The target was a glutaredoxin domain-containing protein from Pentapetalae.

Target sequence: MTTVRALLSENPAVIFSKTTCCISHSIISLIRKFGANPIIYELDELANGDGIEEELMELGCSPSVPAVFIGKKLVGGCNI

Starting antibody Fv, with heavy (HC) and light (LC) chains each numbered sequentially: VH: QVQLQQWGAGLLKPSETLSLTCGVYGESVIGNYWSWVRQPPGKRLEWIGEILRAGWTDYHPSLKSRVTISLDMSKNQFSLNLTSVTAADTAVYFCARDPAGIGGGFDPWGQGTLVTVSS VL: DIQMTQSPSFVSASVGDRVTITCRASQGGLIIIAWYQQKPGKAPKLVIYANDNLQSGVPSRFSGSGSGTEFTLTISSLQPEDFATYYCQHVLYPPSFGQGTKLEIK

Co-folded model of the target and the binder:
């Protein structure tokens, strides 16, 4: 029962990605500037990666990754 | 360049439902969070809730059971419903854009609507 | 939930003064701050976002700083149009505002 919201509850800064996707160094650096270390979920390495990807696309993420959440709020990546 | 204009009834009796609408001009409602905030007379601002799209809302825990925020893409508007009002809900109500991006603040704001709930 | 406490609640100052307003979060963690100016009868106006970024159209005499649980808004040389109430806001869920700092002419 792994969902986007469940993963967001475990860490204040979350990035969804795939091992083939480049995450901007500036995004990671900015999150660290605010005092957090982001947790990165590589969807192609997760058992329910396809389900999480579908949830991200339902939020309007196209492409589905990268998607950046801070404090459970979508703040970048998909539609930035 | 983006402007928010809000409207709705400003005088309510207890137990009625507060209903406000915010029109978004100069930009599509799609792609940003949209928030409602209120300010009781002489007191601090209080965040009510936000919407990104249908089914993706968050509300202040103290109001969650009474609040619904909705998005109307065809009219480029979003709305606030607050049920079972009491005198404690008397406030100036504002809509606001919460742009996507890390650390964004609310900008712009609607003009505000004073809502008075008679005692 | 994070509460924001501002100090001072009230400032009496003269044109040209340097004014500093402090905002403190009730607990640690990831905290990102916006600052707003509000004049009577008007909606708030965004001044600073993401702790220290000046909003477009805001004079450069305004600046933000801070990290962790303590954040400041500074007006380096107060102007007549700066007399207002200032609010800090924790922008992450659930967003919360400080109680405000009223800045009045001396």

Nothing was measured; every structure and effect on binding was predicted by a model.

The first variant combined L to I at HC position 52, P to Q at HC 99 and N to P at LC 53, and was predicted to bind better than the starting design. HC I52 settled against target L59, which the leucine had only grazed, and the LC A50 backbone gained a hydrogen bond to target K33. HC Q99 made no steady contact, LC P53 brushed K33, and HC G101 and I102 lost contacts. No single mutation could be credited; all were carried forward in the new parent.

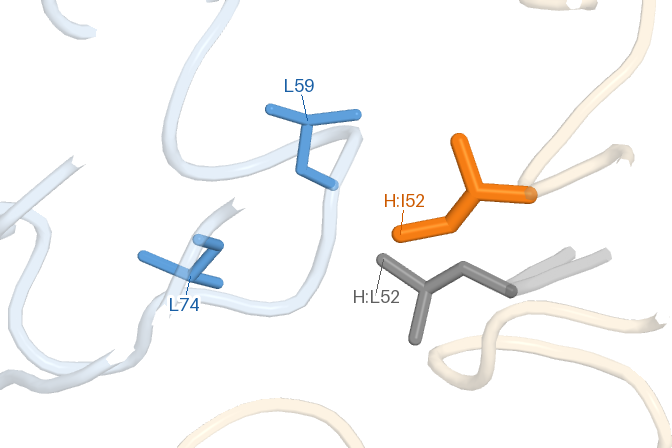
L to I at HC 52 near target L59 and L74, with the old side chain gray, the new one orange and target residues blue. In every panel, a dashed line is a polar contact in that particular model; the text counts only contacts that most of the models share.

The form with R to F at HC 53 and G to R at HC 55 gripped the target more tightly in the model. These CDR-H2 positions traded roles: R55 took over the salt bridge to target E58, while F53 lay against target L59 and L74. This plausibly covered the leucines while preserving the charge pair. HC I52 lost its packing, but HC Y33 gained a hydrogen bond to the target K72 backbone and LC V91 met target K73. This became the parent.

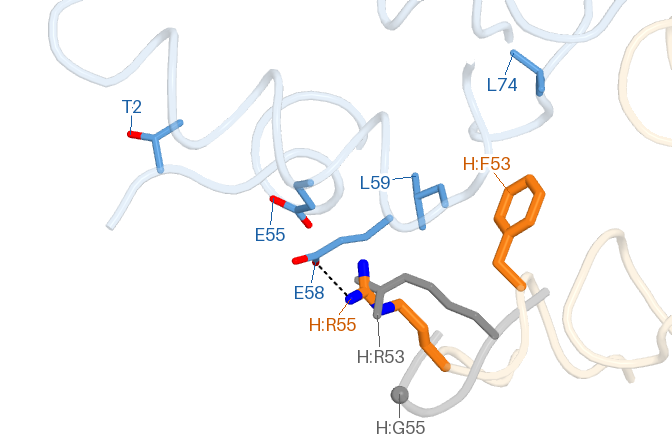
R to F at HC 53 and G to R at HC 55, near target E58, L59 and L74.

V to K at LC 91 was a large predicted regression, leaving no reliable binding pose. This CDR-L3 valine had rested against target K73, so lysine probably replaced a nonpolar contact with repulsion between like charges.

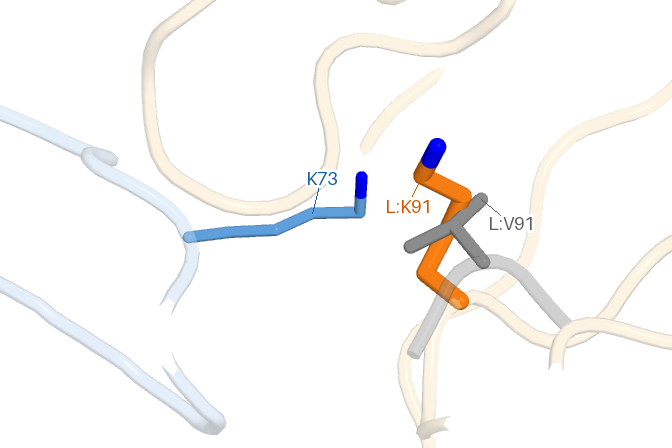
V to K at LC 91, overlaid on the parent's pose near target K73.

For I to S at HC 102 with Y to T at LC 93, the computed call was about even, and the parent stayed. HC I102 had only skimmed target L74 and V75, and neither residue at LC 93 made steady contact, so there was apparently little to lose.

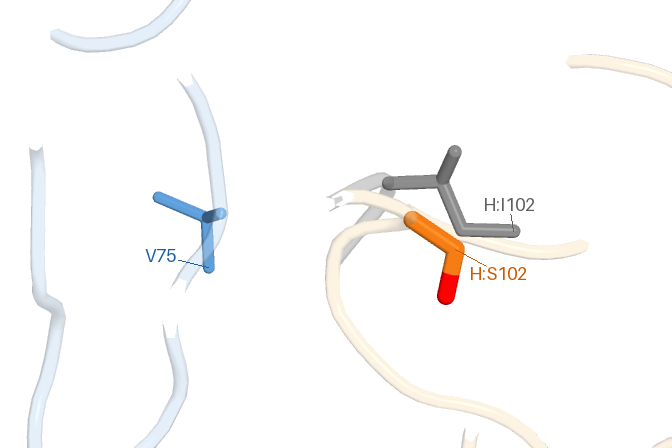
I to S at HC 102, near target V75.

With R to Y at HC 55, G to S at HC 101 and G to L at HC 103, predicted association seemed to hold. The salt bridge to target E58 and the backbone hydrogen bond to target L74 disappeared, while HC L103 nestled among target F34, I70, K73 and V75. New packing may have offset the lost polar bonds. The parent was retained.

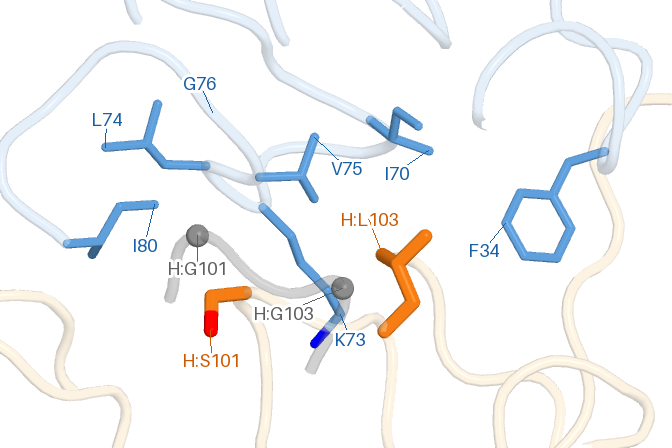
G to L at HC 103 and G to S at HC 101, near target F34, I70, K73, L74 and V75.

T to D at HC 57, G to F at HC 101 and A to Q at LC 50 together rendered the binder less potent in the model. HC D57 gained a backbone hydrogen bond to target R5, but HC 101, LC 50 and HC Y33 lost their bonds to target L74, K33 and K72, respectively. Extra packing elsewhere apparently did not compensate, and the variant was dropped.

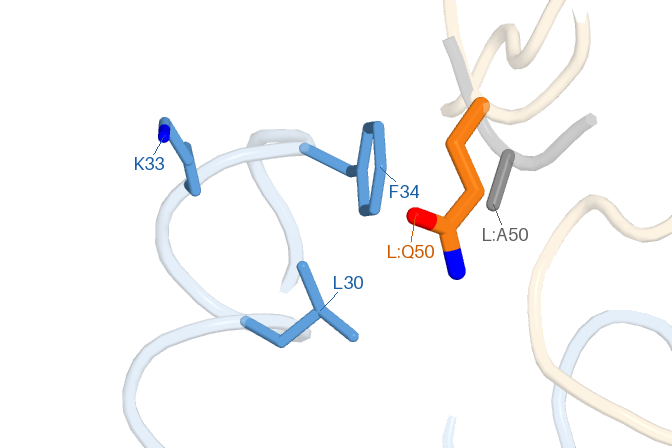
A to Q at LC 50, near target L30, K33 and F34.

The form with I to S at HC 30 and V to S at LC 91 was predicted to grip far less tightly and could not be placed confidently. HC I30 had no steady contact, so suspicion fell on the small, polar serine replacing valine against target K73.

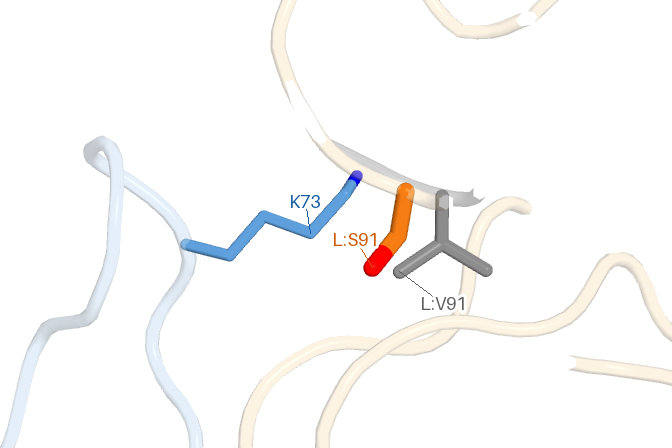
V to S at LC 91, overlaid on the parent's pose near target K73.

L to Q at LC 92 marked a steep computed decline, with no dependable pose. The leucine had lain against I70 and K73 on the target's strands. Glutamine's polar amide likely suited the isoleucine and the lysine's hydrocarbon stem poorly.

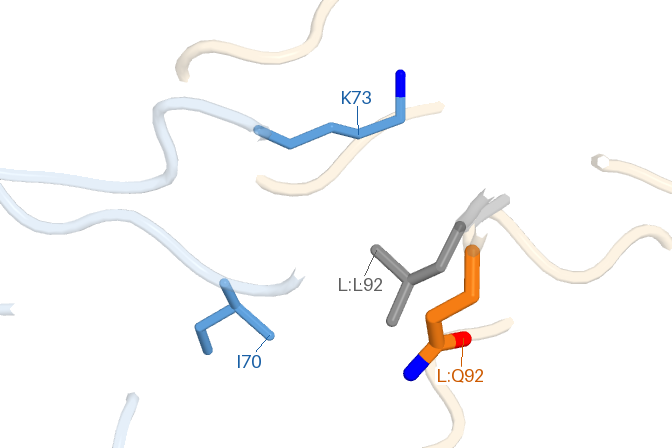
L to Q at LC 92, overlaid on the parent's pose near target I70 and K73.

On D to N at HC 58 with I to Y at LC 32, the predicted verdict was much worse, and the pose became uncertain. Asparagine removed the charge paired with target R5, while tyrosine may have crowded the isoleucine's place against target F34 and I70. Either could have been responsible.

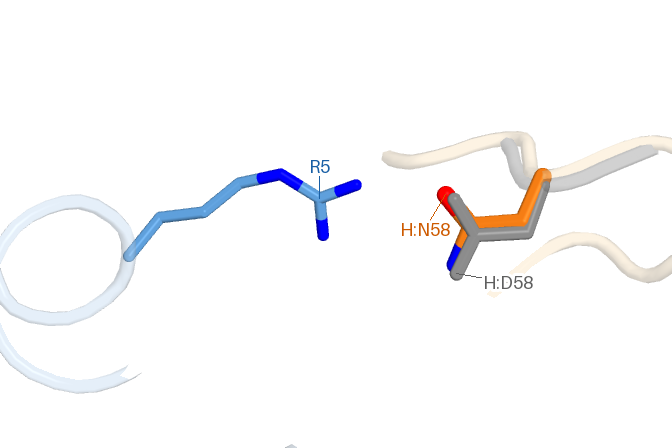
D to N at HC 58, overlaid on the parent's pose near target R5.

With Y to N at HC 33, R to S at HC 55 and I to D at LC 32, modelled association deteriorated sharply, and no convincing pose emerged. HC Y33 had packed on target K73 and hydrogen-bonded to the backbone on either side, which asparagine was probably too short to do. The variant also removed the partner of target E58 and put a charge where hydrophobic F34 and I70 had been contacted, so the cause was unresolved.

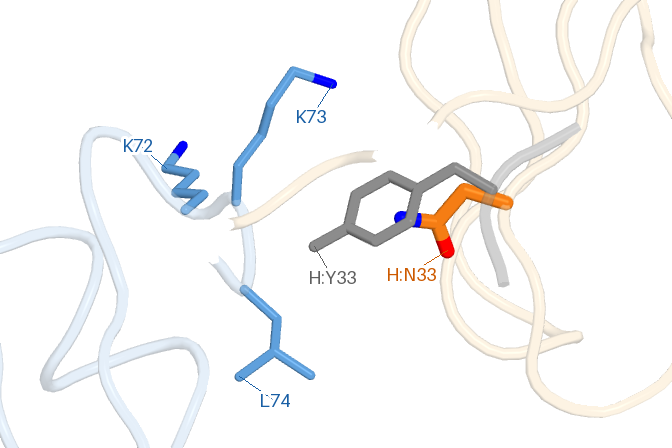
Y to N at HC 33, overlaid on the parent's pose near target K72, K73 and L74.

Q to A at HC 99 with V to S at LC 91 made the binder far less potent by prediction, again without a trustworthy pose. HC Q99 had no steady contact. Seeing the same serine fare badly alongside different noncontacting positions strengthened the case for valine against target K73, though serine was never tested alone.

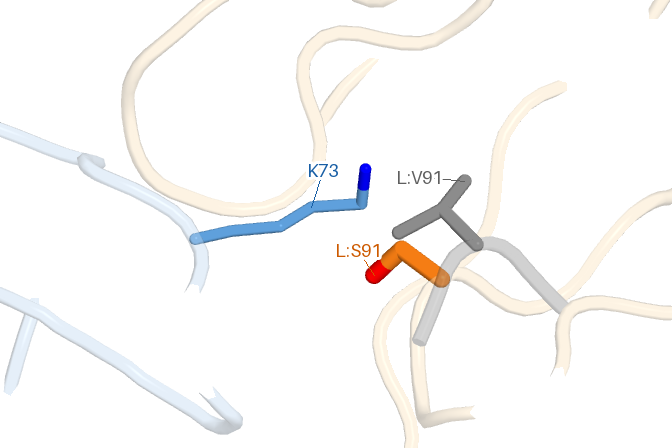
V to S at LC 91, overlaid on the parent's pose near target K73.

The form carrying G to L at HC 101 and L to G at LC 30 had a much weaker computed grip and no assured pose. Glycine removed the CDR-L1 side chain that had covered target loop residues P12 and A36. Leucine at HC 101 may also have disturbed the backbone bond to target L74, although an earlier variant had lost that bond and held level.

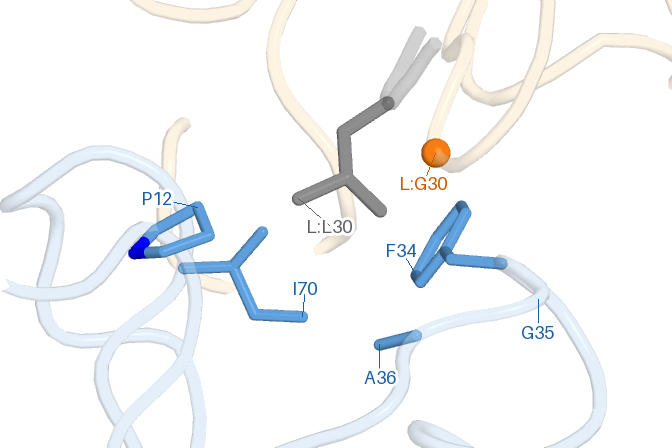
L to G at LC 30, near target P12, F34, A36 and I70.

Y to H at HC 33 with D to G at HC 58 was a major predicted setback, with the pose in doubt. Histidine kept a ring but lacked tyrosine's reach toward the target K72 and L74 backbone, and glycine could not pair with target R5. Their separate costs remained unknown.

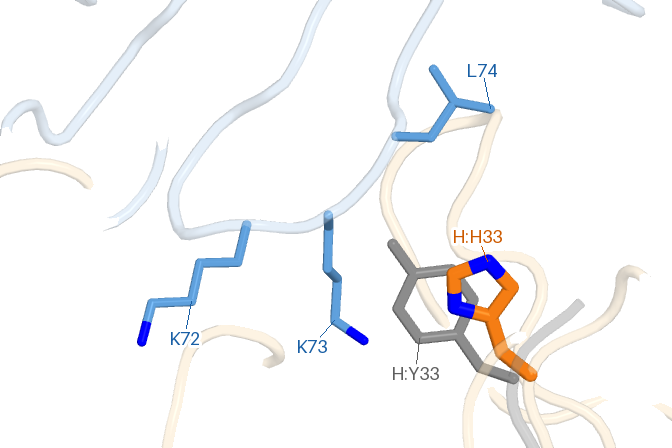
Y to H at HC 33, overlaid on the parent's pose near target K72, K73 and L74.

For W to F at HC 56, the model's call was far worse, with no credible pose. Tryptophan had spanned the target's helical residues V4, R5 and L59. Even this conservative mutation was costly, suggesting that the site needed the broad indole surface.

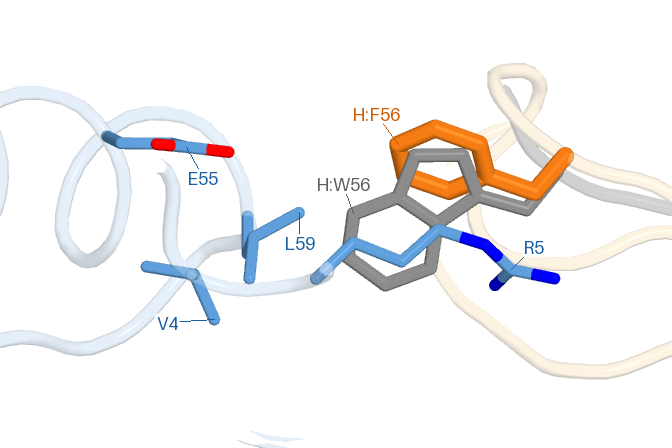
W to F at HC 56, overlaid on the parent's pose near target V4, R5 and L59.

With P to D at LC 53, predicted association stayed about level, and the parent was kept. Aspartate turned a glancing contact with target K33 into a salt bridge. It perhaps added little because LC D52 already paired with that lysine.

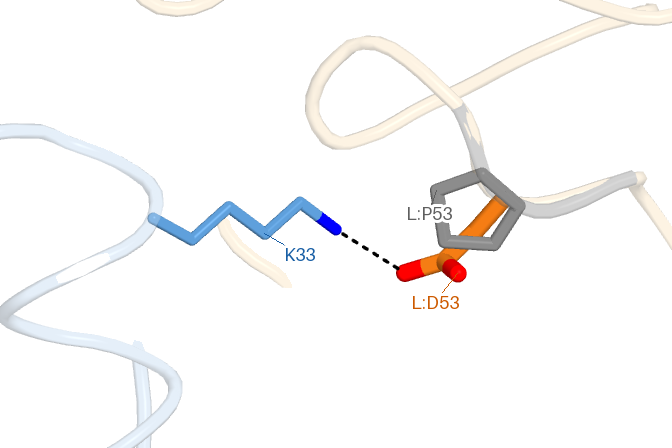
P to D at LC 53, near target K33.

F to R at HC 53 with L to F at LC 30 left the binder much less potent in the model, and its placement unclear. Arginine had occupied HC 53 earlier, but now it had HC R55 nearby and replaced a ring lying on target L59 and L74. Phenylalanine may also have been too bulky against target P12 and A36; the effects could not be separated.

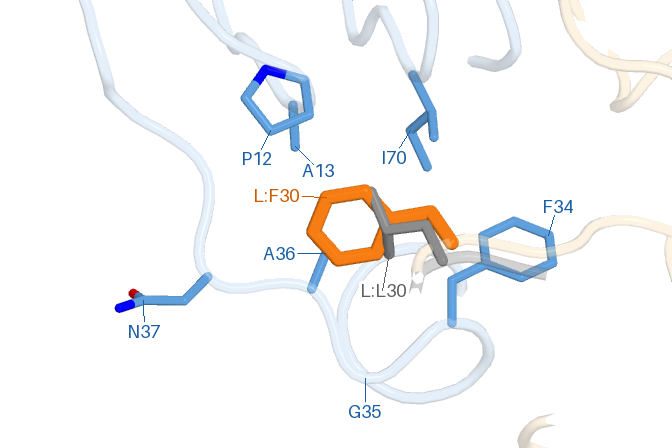
L to F at LC 30, near target P12, F34, A36 and I70.

The form with N to H at LC 51 was predicted to grip more tightly and was kept. In CDR-L2, asparagine had scarcely reached target F34, whereas histidine packed against it. Ring-to-ring contact was the likely benefit.

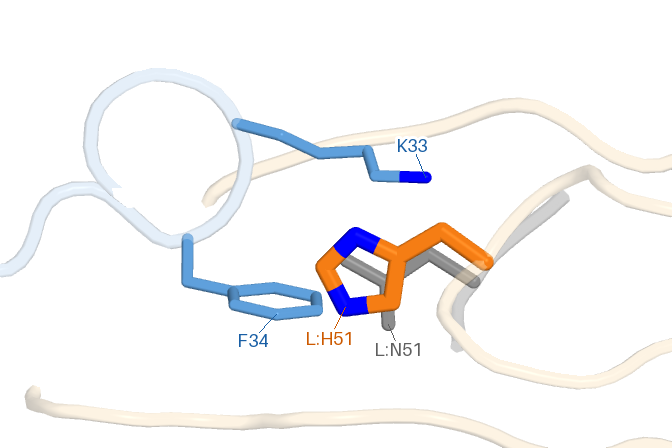
N to H at LC 51, near target K33 and F34.

That variant was the best overall, predicted to bind far better than the start, with a moderately confident interface. It carried HC I52, F53, R55 and Q99, and LC H51 and P53.

Final sequence: VH: QVQLQQWGAGLLKPSETLSLTCGVYGESVIGNYWSWVRQPPGKRLEWIGEIIFARWTDYHPSLKSRVTISLDMSKNQFSLNLTSVTAADTAVYFCARDQAGIGGGFDPWGQGTLVTVSS VL: DIQMTQSPSFVSASVGDRVTITCRASQGGLIIIAWYQQKPGKAPKLVIYAHDPLQSGVPSRFSGSGSGTEFTLTISSLQPEDFATYYCQHVLYPPSFGQGTKLEIK

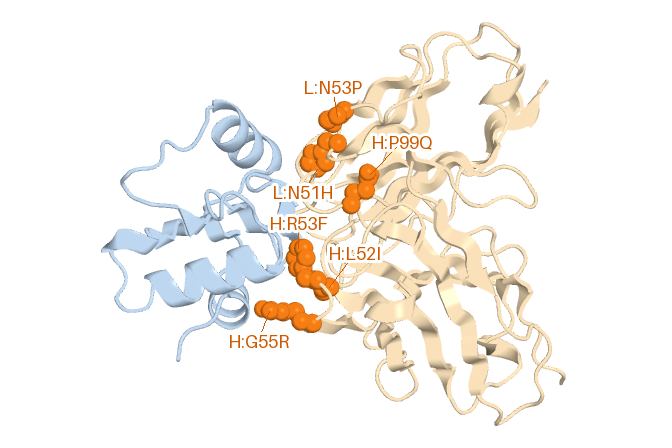
The final complex, with the target pale blue, the binder pale orange and side chains differing from the start as orange spheres.

The predictions favored broad aromatics on the target's hydrophobic surface: HC W56 over V4, R5 and L59, and HC F53 over L59 and L74. Around target K73, they favored HC Y33 reaching the backbone and nonpolar LC V91 and L92 alongside. LC L30 and I32 supplied aliphatic packing from target P12 and A36 to F34 and I70, with the LC H51 ring against F34.

The favored design also paired HC D58 with target R5, HC R55 with E58, HC D98 with K73 and LC D52 with K33, although the E58 bridge appeared replaceable and a second acid for K33 brought no clear gain. The predictions argued against shrinking HC W56 or putting polar side chains at LC 91 and 92 and, less certainly because those mutations came in combination, against altering HC Y33, HC D58, LC L30 or LC I32.